Target, an Asp23/Gls24 family envelope stress response protein from Actinomadura: MTGPAHADEAERIAEAALACPDVPALTAGPHARIVTYRVGLPLPGVAVHPDRIEVGIVARRARPFAETAEDVRRRLRPLARDLPIDIMIGDVE

Starting antibody Fv: VH: EVQLVQSGAEVKKPGSSVKVSCKASGYTFTNAMIHWVRQAPGQGLEWIGEIDTYDGSTKYNQKFKDRATLTVDKSTSTAYMELSSLRSEDTAVYYCARLDYIKGTLVPLVWGQGTLVTVSS VL: DIQMTQSPSSVSASVGDRVTITCKASQSIRDFLAWYQQKPGKSPKLLIYKANNLQSGVPSRFSDSGSGTDFTLTISSLQPEDFATYFCQQDLRLPWTFGGGTKVEIK

Backbone model:
């Protein structure tokens, strides 16, 4: 089962996503599905699945949102190992 | 210990090509991006490009896009930078650097020792 | 491309002096700035990343100030081992771009 070990992975991914340019926050998305459950508060904005990693971001209106999403994917690639990374822009500022 | 060991110095004629290697050890090769940077004598650093060592995807500085080729060989944990159509202004020390995360920020923590490429007739 | 302009190109200073080096970006890079030290014949060494974040093992006499377009690296009390060339770099957008460097020489 993937509890605390996936929580640590999700936390590293969240930290890296928030360090990316033009990502002021993460979001669980409109249906609150992009979430990692852990001891304590849930971690919104990252979900590690068996076949992919989902990251929900709030994007700053500083450049085209597709460019921000691609930049986030590029900067997260080393943490994803062999899994594809799905970036969802769930809100804007 | 994480190390990047580069191939030795090269002397090349104008119009030829050079391929510099960067052999990685002390970490899982496919878990990091490799960047290539050069430094002409007495000058600052200039970014050439990056390669994702897992899937081989690349981005290039536009200045080098038509002459530089970045590749990886996963079986030997080695990254390569090839520069074609060499000119005298390509004389420089070429570095590879491995990115890693510090508090979520990708930074070039480990550098190769540098490879001097001299282009002269 | 974001241009990085660094000054001065060289500084002559004595051990114990305060040394300041400035770096100016052609557009706002917010806090996506790094500083490097490079000694002759050696590869660059990361000193400061994402502005004001001192890399592990770097002495506390090194610090950075500024944000946006104007940044300053300060060495509060110069030591013999600090004599080197220093570069700034922006990491907001590719391509990476670097300042032209500042050579710190001991008088």
């Amino acid at each position: 089962m993937t509890g605390p070990a996936h929580a640590d992975e999700a936390e590293r991914i969240a930290e890296a996503a928030l360090a990316c340019p033009d990502v002021p926050a993460l979001t669980a998305g409109p249906h609150a599905r992009i979430v990692t459950y852990r001891v304590g508060l849930p971690l919104p904005g990252v979900a590690v699945h068996p076949d992919r990693i989902e990251v929900g971001i709030v994007a700053r209106r500083a450049r085209p949102f597709a460019e921000t999403a691609e930049d986030v994917r590029r900067r997260l690639r080393p943490l994803a190992r062999d899994l594809p990374i799905d970036i969802m822009i769930g809100d804007v500022e | 210990e994480v190390q990047l060991v580069q191939s030795g110095a090269e002397v090349k004629k104008p119009g030829s090509s050079v391929k510099v290697s960067c052999k990685a050890s002390g970490y899982t090769f496919t878990n990091a991006m490799i960047h290539w940077v050069r430094q002409a004598p007495g000058q600052g650093l200039e970014w050439i490009g990056e390669i994702d060592t897992y899937d081989g995807s690349t981005k290039y500085n536009q200045k080098f896009k038509d002459r530089a080729t970045l590749t990886v060989d996963k079986s030997t944990s080695t990254a390569y930078m090839e520069l074609s159509s060499l000119r005298s202004e390509d004389t420089a020390v070429y570095y590879c650097a491995r990115l890693d995360y510090i508090k979520g920020t990708l930074v070039p923590l480990v550098w190769g020792q540098g490879t001097l490429v001299t282009v002269s007739s | 491309d974001i241009q990085m302009t660094q000054s001065p190109s060289s500084v002559s200073a004595s051990v114990g002096d305060r040394v300041t080096i400035t770096c100016k970006a052609s557009q706002s890079i917010r806090d996506f700035l790094a500083w490097y030290q490079q000694k002759p014949g050696k590869s660059p060494k990361l000193l400061i990343y994402k502005a004001n974040n001192l890399q592990s093992g770097v002495p506390s006499r090194f610090s950075d100030s500024g944000s946006g377009t104007d940044f300053t690296l300060t060495i509060s009390s110069l030591q013999p081992e600090d004599f080197a060339t220093y570069f700034c770099q922006q990491d907001l957008r590719l391509p990476w771009t670097f300042g032209g460097g500042t050579k710190v020489e001991i008088k």

The site includes helical residues from Arg12 to Ala19 and from Glu67 to Leu79, the Cys20-Pro21-Asp22 loop, and nearby Arg60, Arg63, Arg81 and Asp82. It mixes arginines with small nonpolar patches. Target residues have no prefix here, while binder residues carry H: (heavy chain) or L: (light chain), numbered sequentially along each chain. All structures and binding changes below are computed, not measured.

## Mutant 1: H:Lys103

Relative to the starting design, our first reference, tyrosine in place of H:Lys103 is predicted to strongly disfavor complex formation. The lysine, in CDR-H3, only grazes Glu15 and Ala19, and the mutant cannot be placed reliably on the target. Losing a positive charge near Glu15 may matter, but such light contact hardly explains so large a drop.

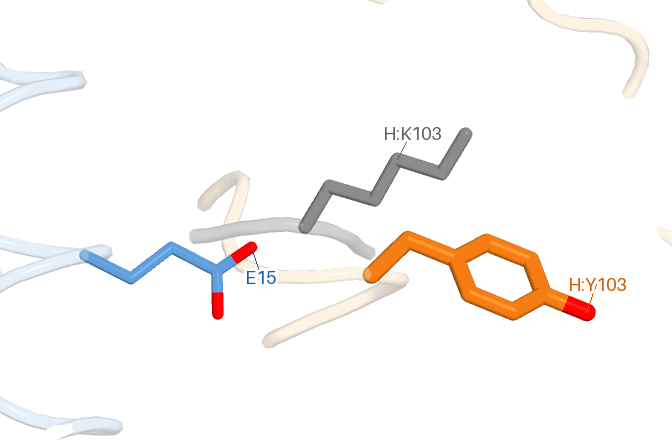
Tyrosine in place of H:Lys103 near Glu15, with the old side chain gray, the new one orange and the target blue. Only one of the repeated predictions is pictured each time, with dashes for its possible hydrogen bonds; the text counts only contacts that most of the models share.

## Mutant 2: H:Asn31

Phenylalanine in place of H:Asn31 greatly destabilizes the modelled complex. This CDR-H1 asparagine just brushes Pro78, and with phenylalanine no dependable binding mode emerges. A rigid aromatic ring may be hard to accommodate at this edge, even beside a proline.

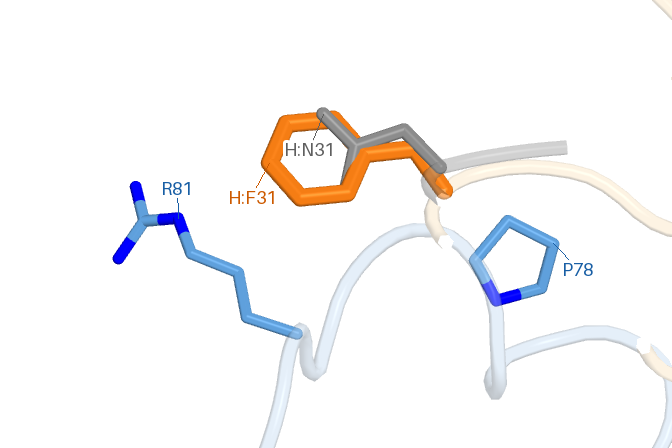
Phenylalanine in place of H:Asn31, overlaid on the earlier pose, with Pro78 and Arg81.

## Mutant 3: H:Glu50 and H:Tyr101

The binder gets arginine in place of both H:Glu50 and H:Tyr101, and its predicted grip loosens sharply. In the reference, the CDR-H2 glutamate forms a salt bridge with Arg74. The CDR-H3 tyrosine lies against Ala16, Pro78 and Leu79 and hydrogen bonds to the Arg75 backbone. The mutant has no trustworthy pose. Added positive charge probably suits this arginine-rich helix poorly, though the two effects cannot be separated.

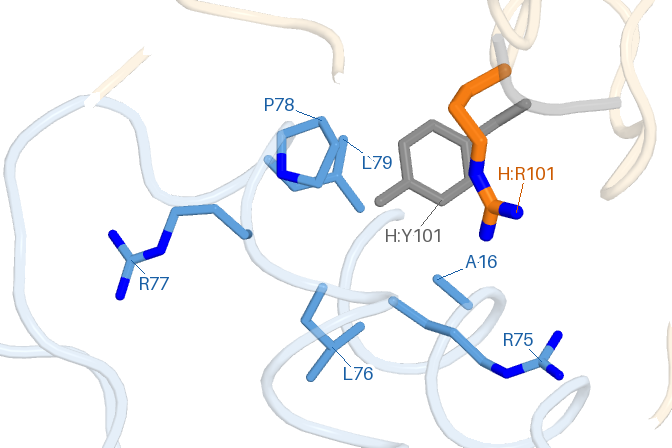
Arginine in place of H:Tyr101, overlaid on the earlier pose, with Ala16 and Arg75 through Leu79.

## Mutant 4: H:Lys103 and L:Leu94

Put threonine in place of H:Lys103 and valine in place of L:Leu94, and you get a much weaker predicted binder. The lysine's charge near Glu15 goes, and the CDR-L3 leucine that rests on Arg74 is shortened. Either could be responsible, and the resulting complex is too uncertain to inspect.

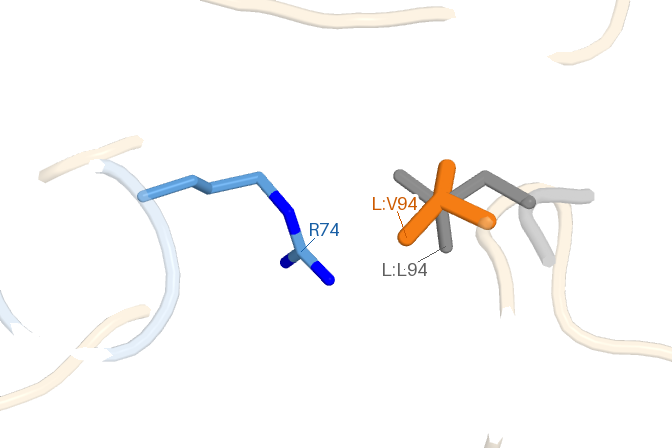
Valine in place of L:Leu94, overlaid on the earlier pose, with Arg74.

## Mutant 5: H:His35

Compared with the reference, glutamine in place of H:His35 is predicted to disfavor binding. The CDR-H1 histidine lightly touches Arg74, whereas glutamine makes no lasting contact. H:Asn31 now meets Arg81 and L:Trp96 meets Arg74, without making up the difference. Perhaps the histidine ring helps organize its neighbors.

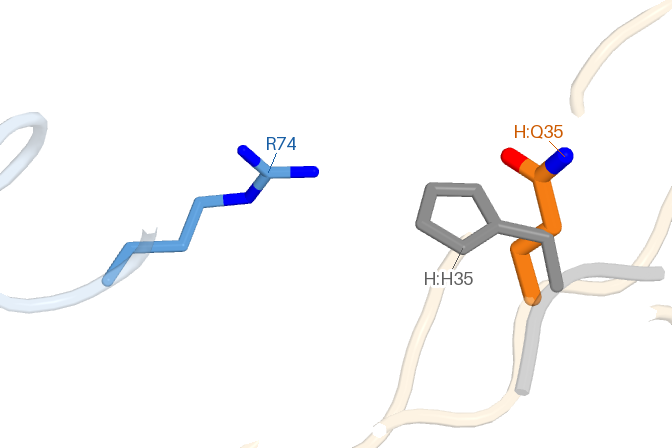
Glutamine in place of H:His35, with Arg74.

## Mutant 6: H:Asn31 and H:Thr105

Glutamine in place of H:Asn31, together with isoleucine in place of H:Thr105, stabilizes the computed complex. Before and after, H:31 only skims Pro78 and H:105 only skims Ala19, while L:Arg93 stops leaning on Arg63. The contacts therefore do not explain the gain. A more nonpolar neighbor might suit Ala19, but neither replacement is tested alone. Both carry forward in the new reference.

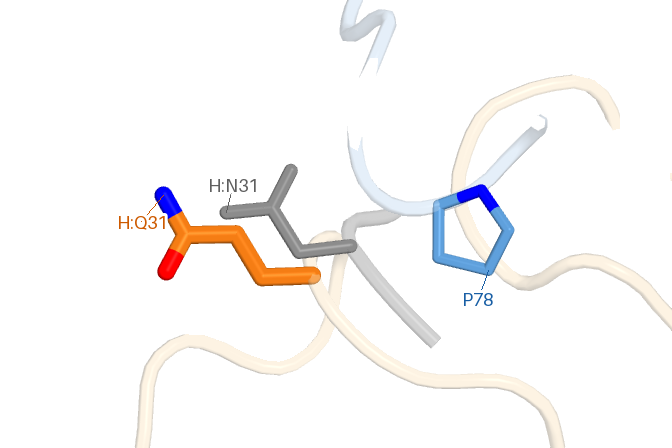
Glutamine in place of H:Asn31, with Pro78.

## Mutant 7: H:Glu50 and H:Gly104

With tryptophan in place of H:Glu50 and methionine in place of H:Gly104, the modelled grip is far looser. No convincing pose is found. Tryptophan cannot keep the salt bridge to Arg74, and methionine adds bulk where CDR-H3 passes close to Glu15, Ala16 and Ala19. Lost charge pairing and crowding are both plausible causes.

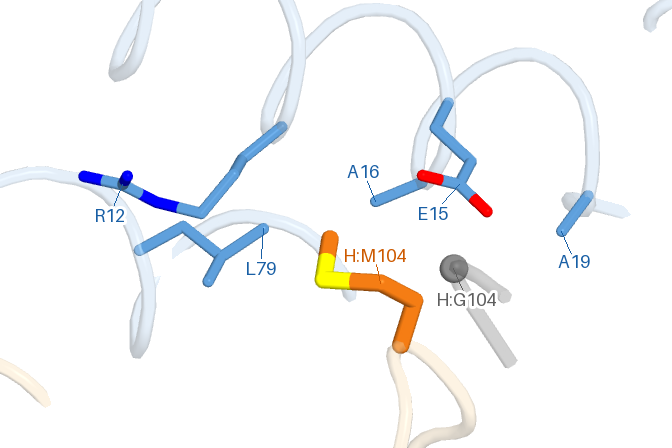
Methionine in place of H:Gly104, with Arg12, Glu15, Ala16, Ala19 and Leu79.

## Mutant 8: H:Ile102 and H:Ile105

Use leucine in place of H:Ile102 and threonine in place of H:Ile105, and predicted binding ends up weaker. Neither side chain at H:102 holds a target contact, and the restored threonine grazes Arg75 instead of Ala19. The pose shifts: H:Tyr54 leaves Arg81 for Arg77 and Leu83, and H:Thr30 hydrogen bonds to Asp82, while H:Met33 comes off Pro78 and H:Lys59 off Arg74. This fits a useful role for H:Ile105, but H:Leu102 could equally be reshaping the loop.

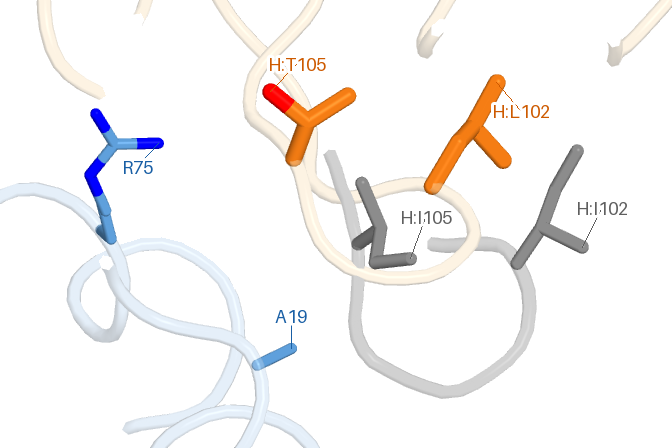
Leucine in place of H:Ile102 and threonine in place of H:Ile105, with Ala19 and Arg75.

## Mutant 9: L:Arg30

Relative to the reference, aspartate in place of L:Arg30 is predicted to favor complex formation. The CDR-L1 arginine pairs with Asp22 but also sits close to Arg60. Aspartate has no persistent contact, and the packing of H:Met33 on Pro78 and H:Tyr54 on Arg81 also disappears. Relief of charge repulsion probably outweighs the lost salt bridge, so judge an ion pair together with its surroundings. This mutant becomes the reference.

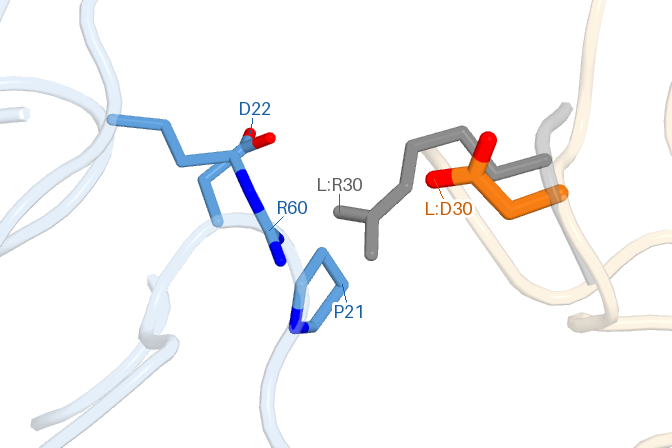
Aspartate in place of L:Arg30, with Pro21, Asp22 and Arg60.

## Mutant 10: L:Leu94

Isoleucine in place of L:Leu94 destabilizes the predicted complex. Leucine rests against Arg74 and isoleucine does not. The salt bridge from L:Asp91 to Arg75 also goes, and new contacts from H:Thr30 and H:Tyr54 fail to compensate. Since the two side chains are the same size, branching closer to the backbone is the likely problem, a feature shared by the earlier valine.

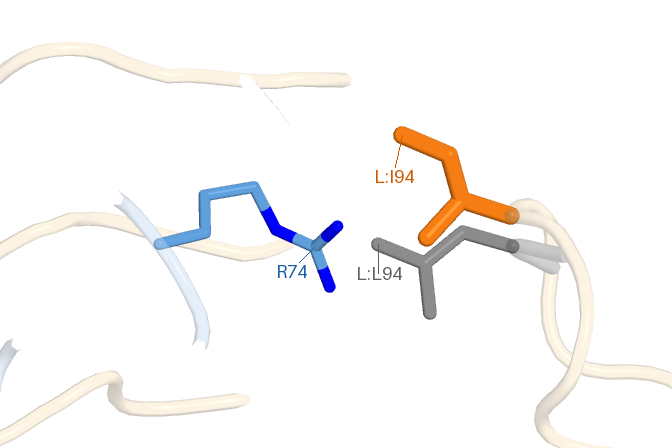
Isoleucine in place of L:Leu94, with Arg74.

## Mutant 11: L:Asp91

The binder takes glutamine in place of L:Asp91, which loosens its computed hold. The backbone hydrogen bond to Arg75 survives, but a neutral amide cannot keep the salt bridge, and L:Leu94 slips off Arg74. The negative charge seems to be what this CDR-L3 side chain contributes.

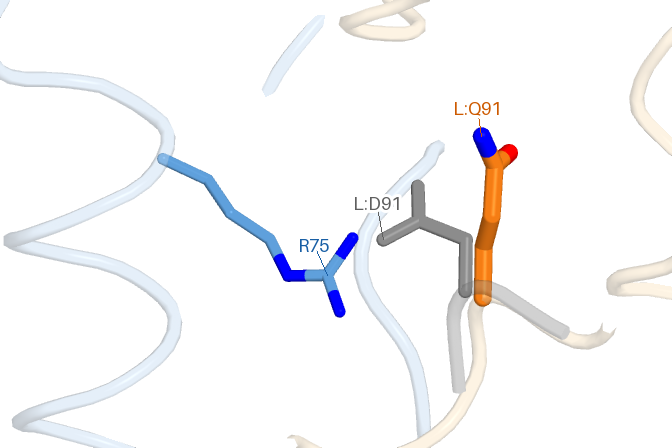
Glutamine in place of L:Asp91, with Arg75.

## Mutant 12: L:Phe32

Put alanine in place of L:Phe32 and the binder is expected to be far weaker. The CDR-L1 ring covers Cys20 and Pro21, which a methyl group does not reach. L:Asp91 also loses its salt bridge, while H:Met33 and H:Tyr54 gain contacts around Arg77. The ring may both bury the target loop and help seat the light chain.

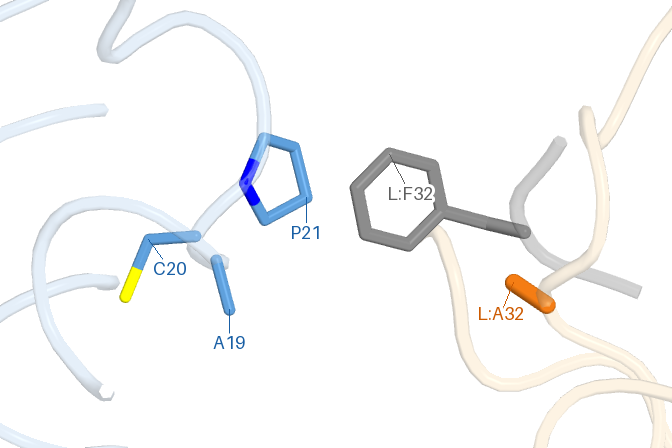
Alanine in place of L:Phe32, with Ala19, Cys20 and Pro21.

## Mutant 13: L:Arg93

Against the reference, aspartate in place of L:Arg93 is predicted to disfavor the complex. The arginine lies near the like-charged Arg63, yet aspartate forms no stable contact there, and the only gain is H:Met33 on Pro78. The contacts leave this result unexplained. The charge reversal that helps at L:30 is evidently no general recipe.

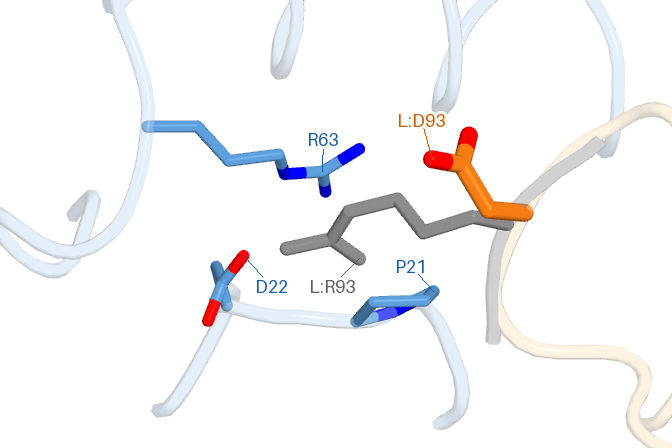
Aspartate in place of L:Arg93, with Pro21, Asp22 and Arg63.

## Mutant 14: L:Leu92

Tyrosine in place of L:Leu92 stabilizes the modelled complex. It keeps leucine's contact with Pro21 and the backbone hydrogen bond to Arg75, then extends to lie against Asp22 and Arg63 and hydrogen bond to Asp22. Elsewhere, L:Phe32 reaches Ala19, H:Met33 regains Pro78 and H:Tyr54 regains Arg81. A broad ring with a polar tip appears well suited to a proline flanked by charges. This is the new reference.

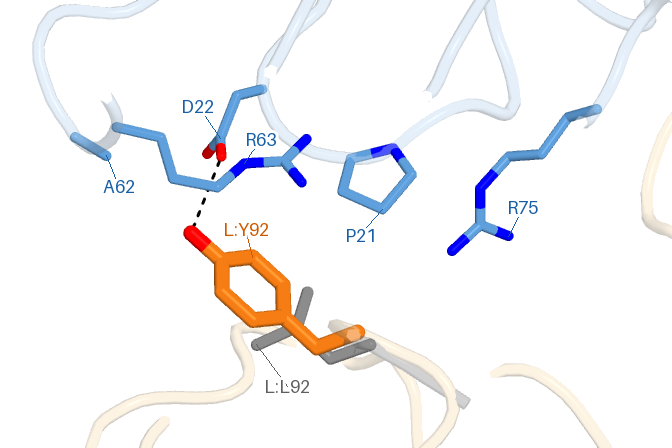
Tyrosine in place of L:Leu92, with Pro21, Asp22, Ala62, Arg63 and Arg75.

## Mutant 15: L:Phe32

With histidine in place of L:Phe32, the predicted grip stays about as it was. Histidine keeps Pro21 but gives up Ala19 and Cys20. L:Lys50 picks up Ala19, and H:Asp52 leaves Arg77. Taken with the alanine result, this suggests that a ring against Pro21 is the important part. The reference keeps phenylalanine.

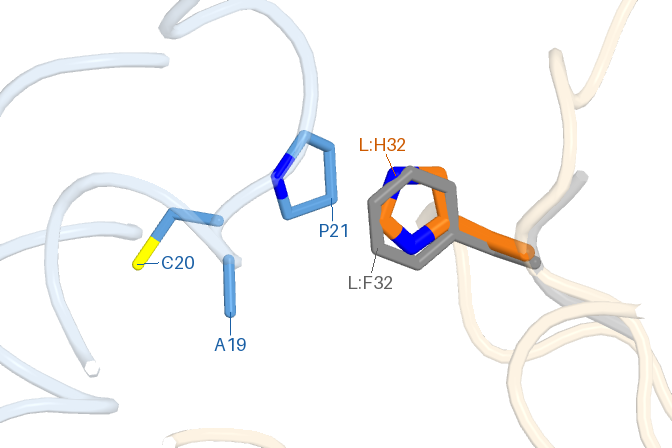
Histidine in place of L:Phe32, with Ala19, Cys20 and Pro21.

## Mutant 16: H:Glu50

Use phenylalanine in place of H:Glu50 and you end up with a much weaker predicted binder. The ring still lies against Arg74, but the salt bridge is gone. H:Lys59 loses Arg74, H:Tyr54 loses Arg81, and H:Met33 trades Pro78 for Arg74. This single replacement suggests that packing cannot substitute for the charge, consistent with both double mutants that remove this glutamate.

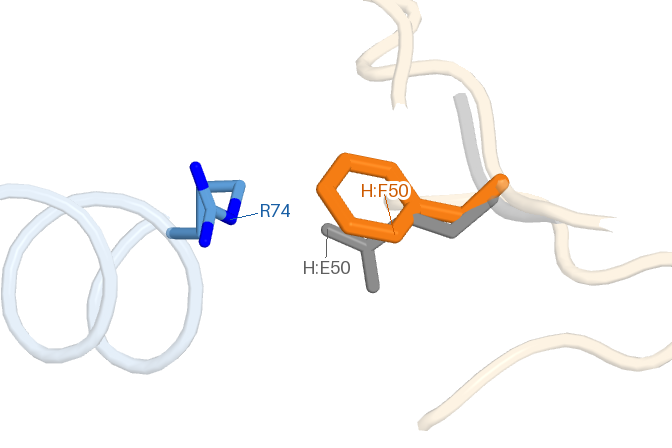
Phenylalanine in place of H:Glu50, with Arg74 and the old binder overlaid on the new pose.

## The resulting design and what the target wants

The best design overall is mutant 14: VH: EVQLVQSGAEVKKPGSSVKVSCKASGYTFTQAMIHWVRQAPGQGLEWIGEIDTYDGSTKYNQKFKDRATLTVDKSTSTAYMELSSLRSEDTAVYYCARLDYIKGILVPLVWGQGTLVTVSS VL: DIQMTQSPSSVSASVGDRVTITCKASQSIDDFLAWYQQKPGKSPKLLIYKANNLQSGVPSRFSDSGSGTDFTLTISSLQPEDFATYFCQQDYRLPWTFGGGTKVEIK

It carries H:Gln31, H:Ile105, L:Asp30 and L:Tyr92. Its interface is modelled with confidence, and it is predicted to bind far better than the start.

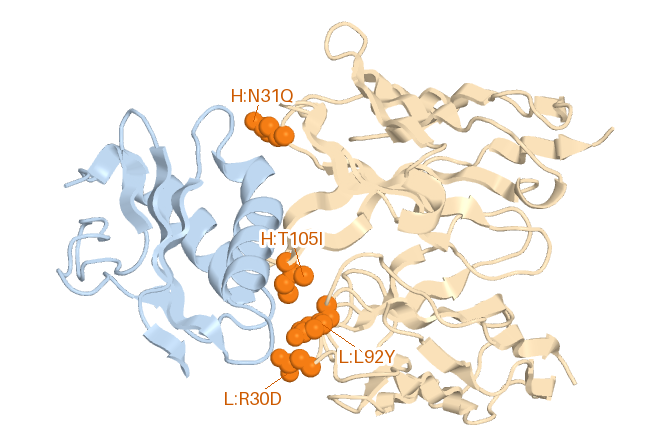
The final complex, with the target pale blue, the binder pale orange and the replaced side chains as orange spheres.

The predictions favor acidic partners for the central arginines: H:Glu50 for Arg74 and L:Asp91 for Arg75, with L:Leu94 and H:Leu106 packed alongside. On the Pro21 loop they favor rings, meaning phenylalanine or histidine at L:32 and tyrosine at L:92, which also hydrogen bonds to Asp22. H:Tyr101 covers Ala16, Pro78 and Leu79, although its contribution is never isolated.

At the edges, they prefer aspartate to arginine at L:30, near Arg60, and favor H:Gln31 and H:Ile105 as a pair. They also favor keeping H:His35, H:Lys103 and L:Arg93, which pairs with Glu67 in the final model.

They argue against neutralizing either central acid, cutting L:32 down to alanine, putting a beta-branched residue at L:94, or adding aromatic bulk at H:31 or H:103.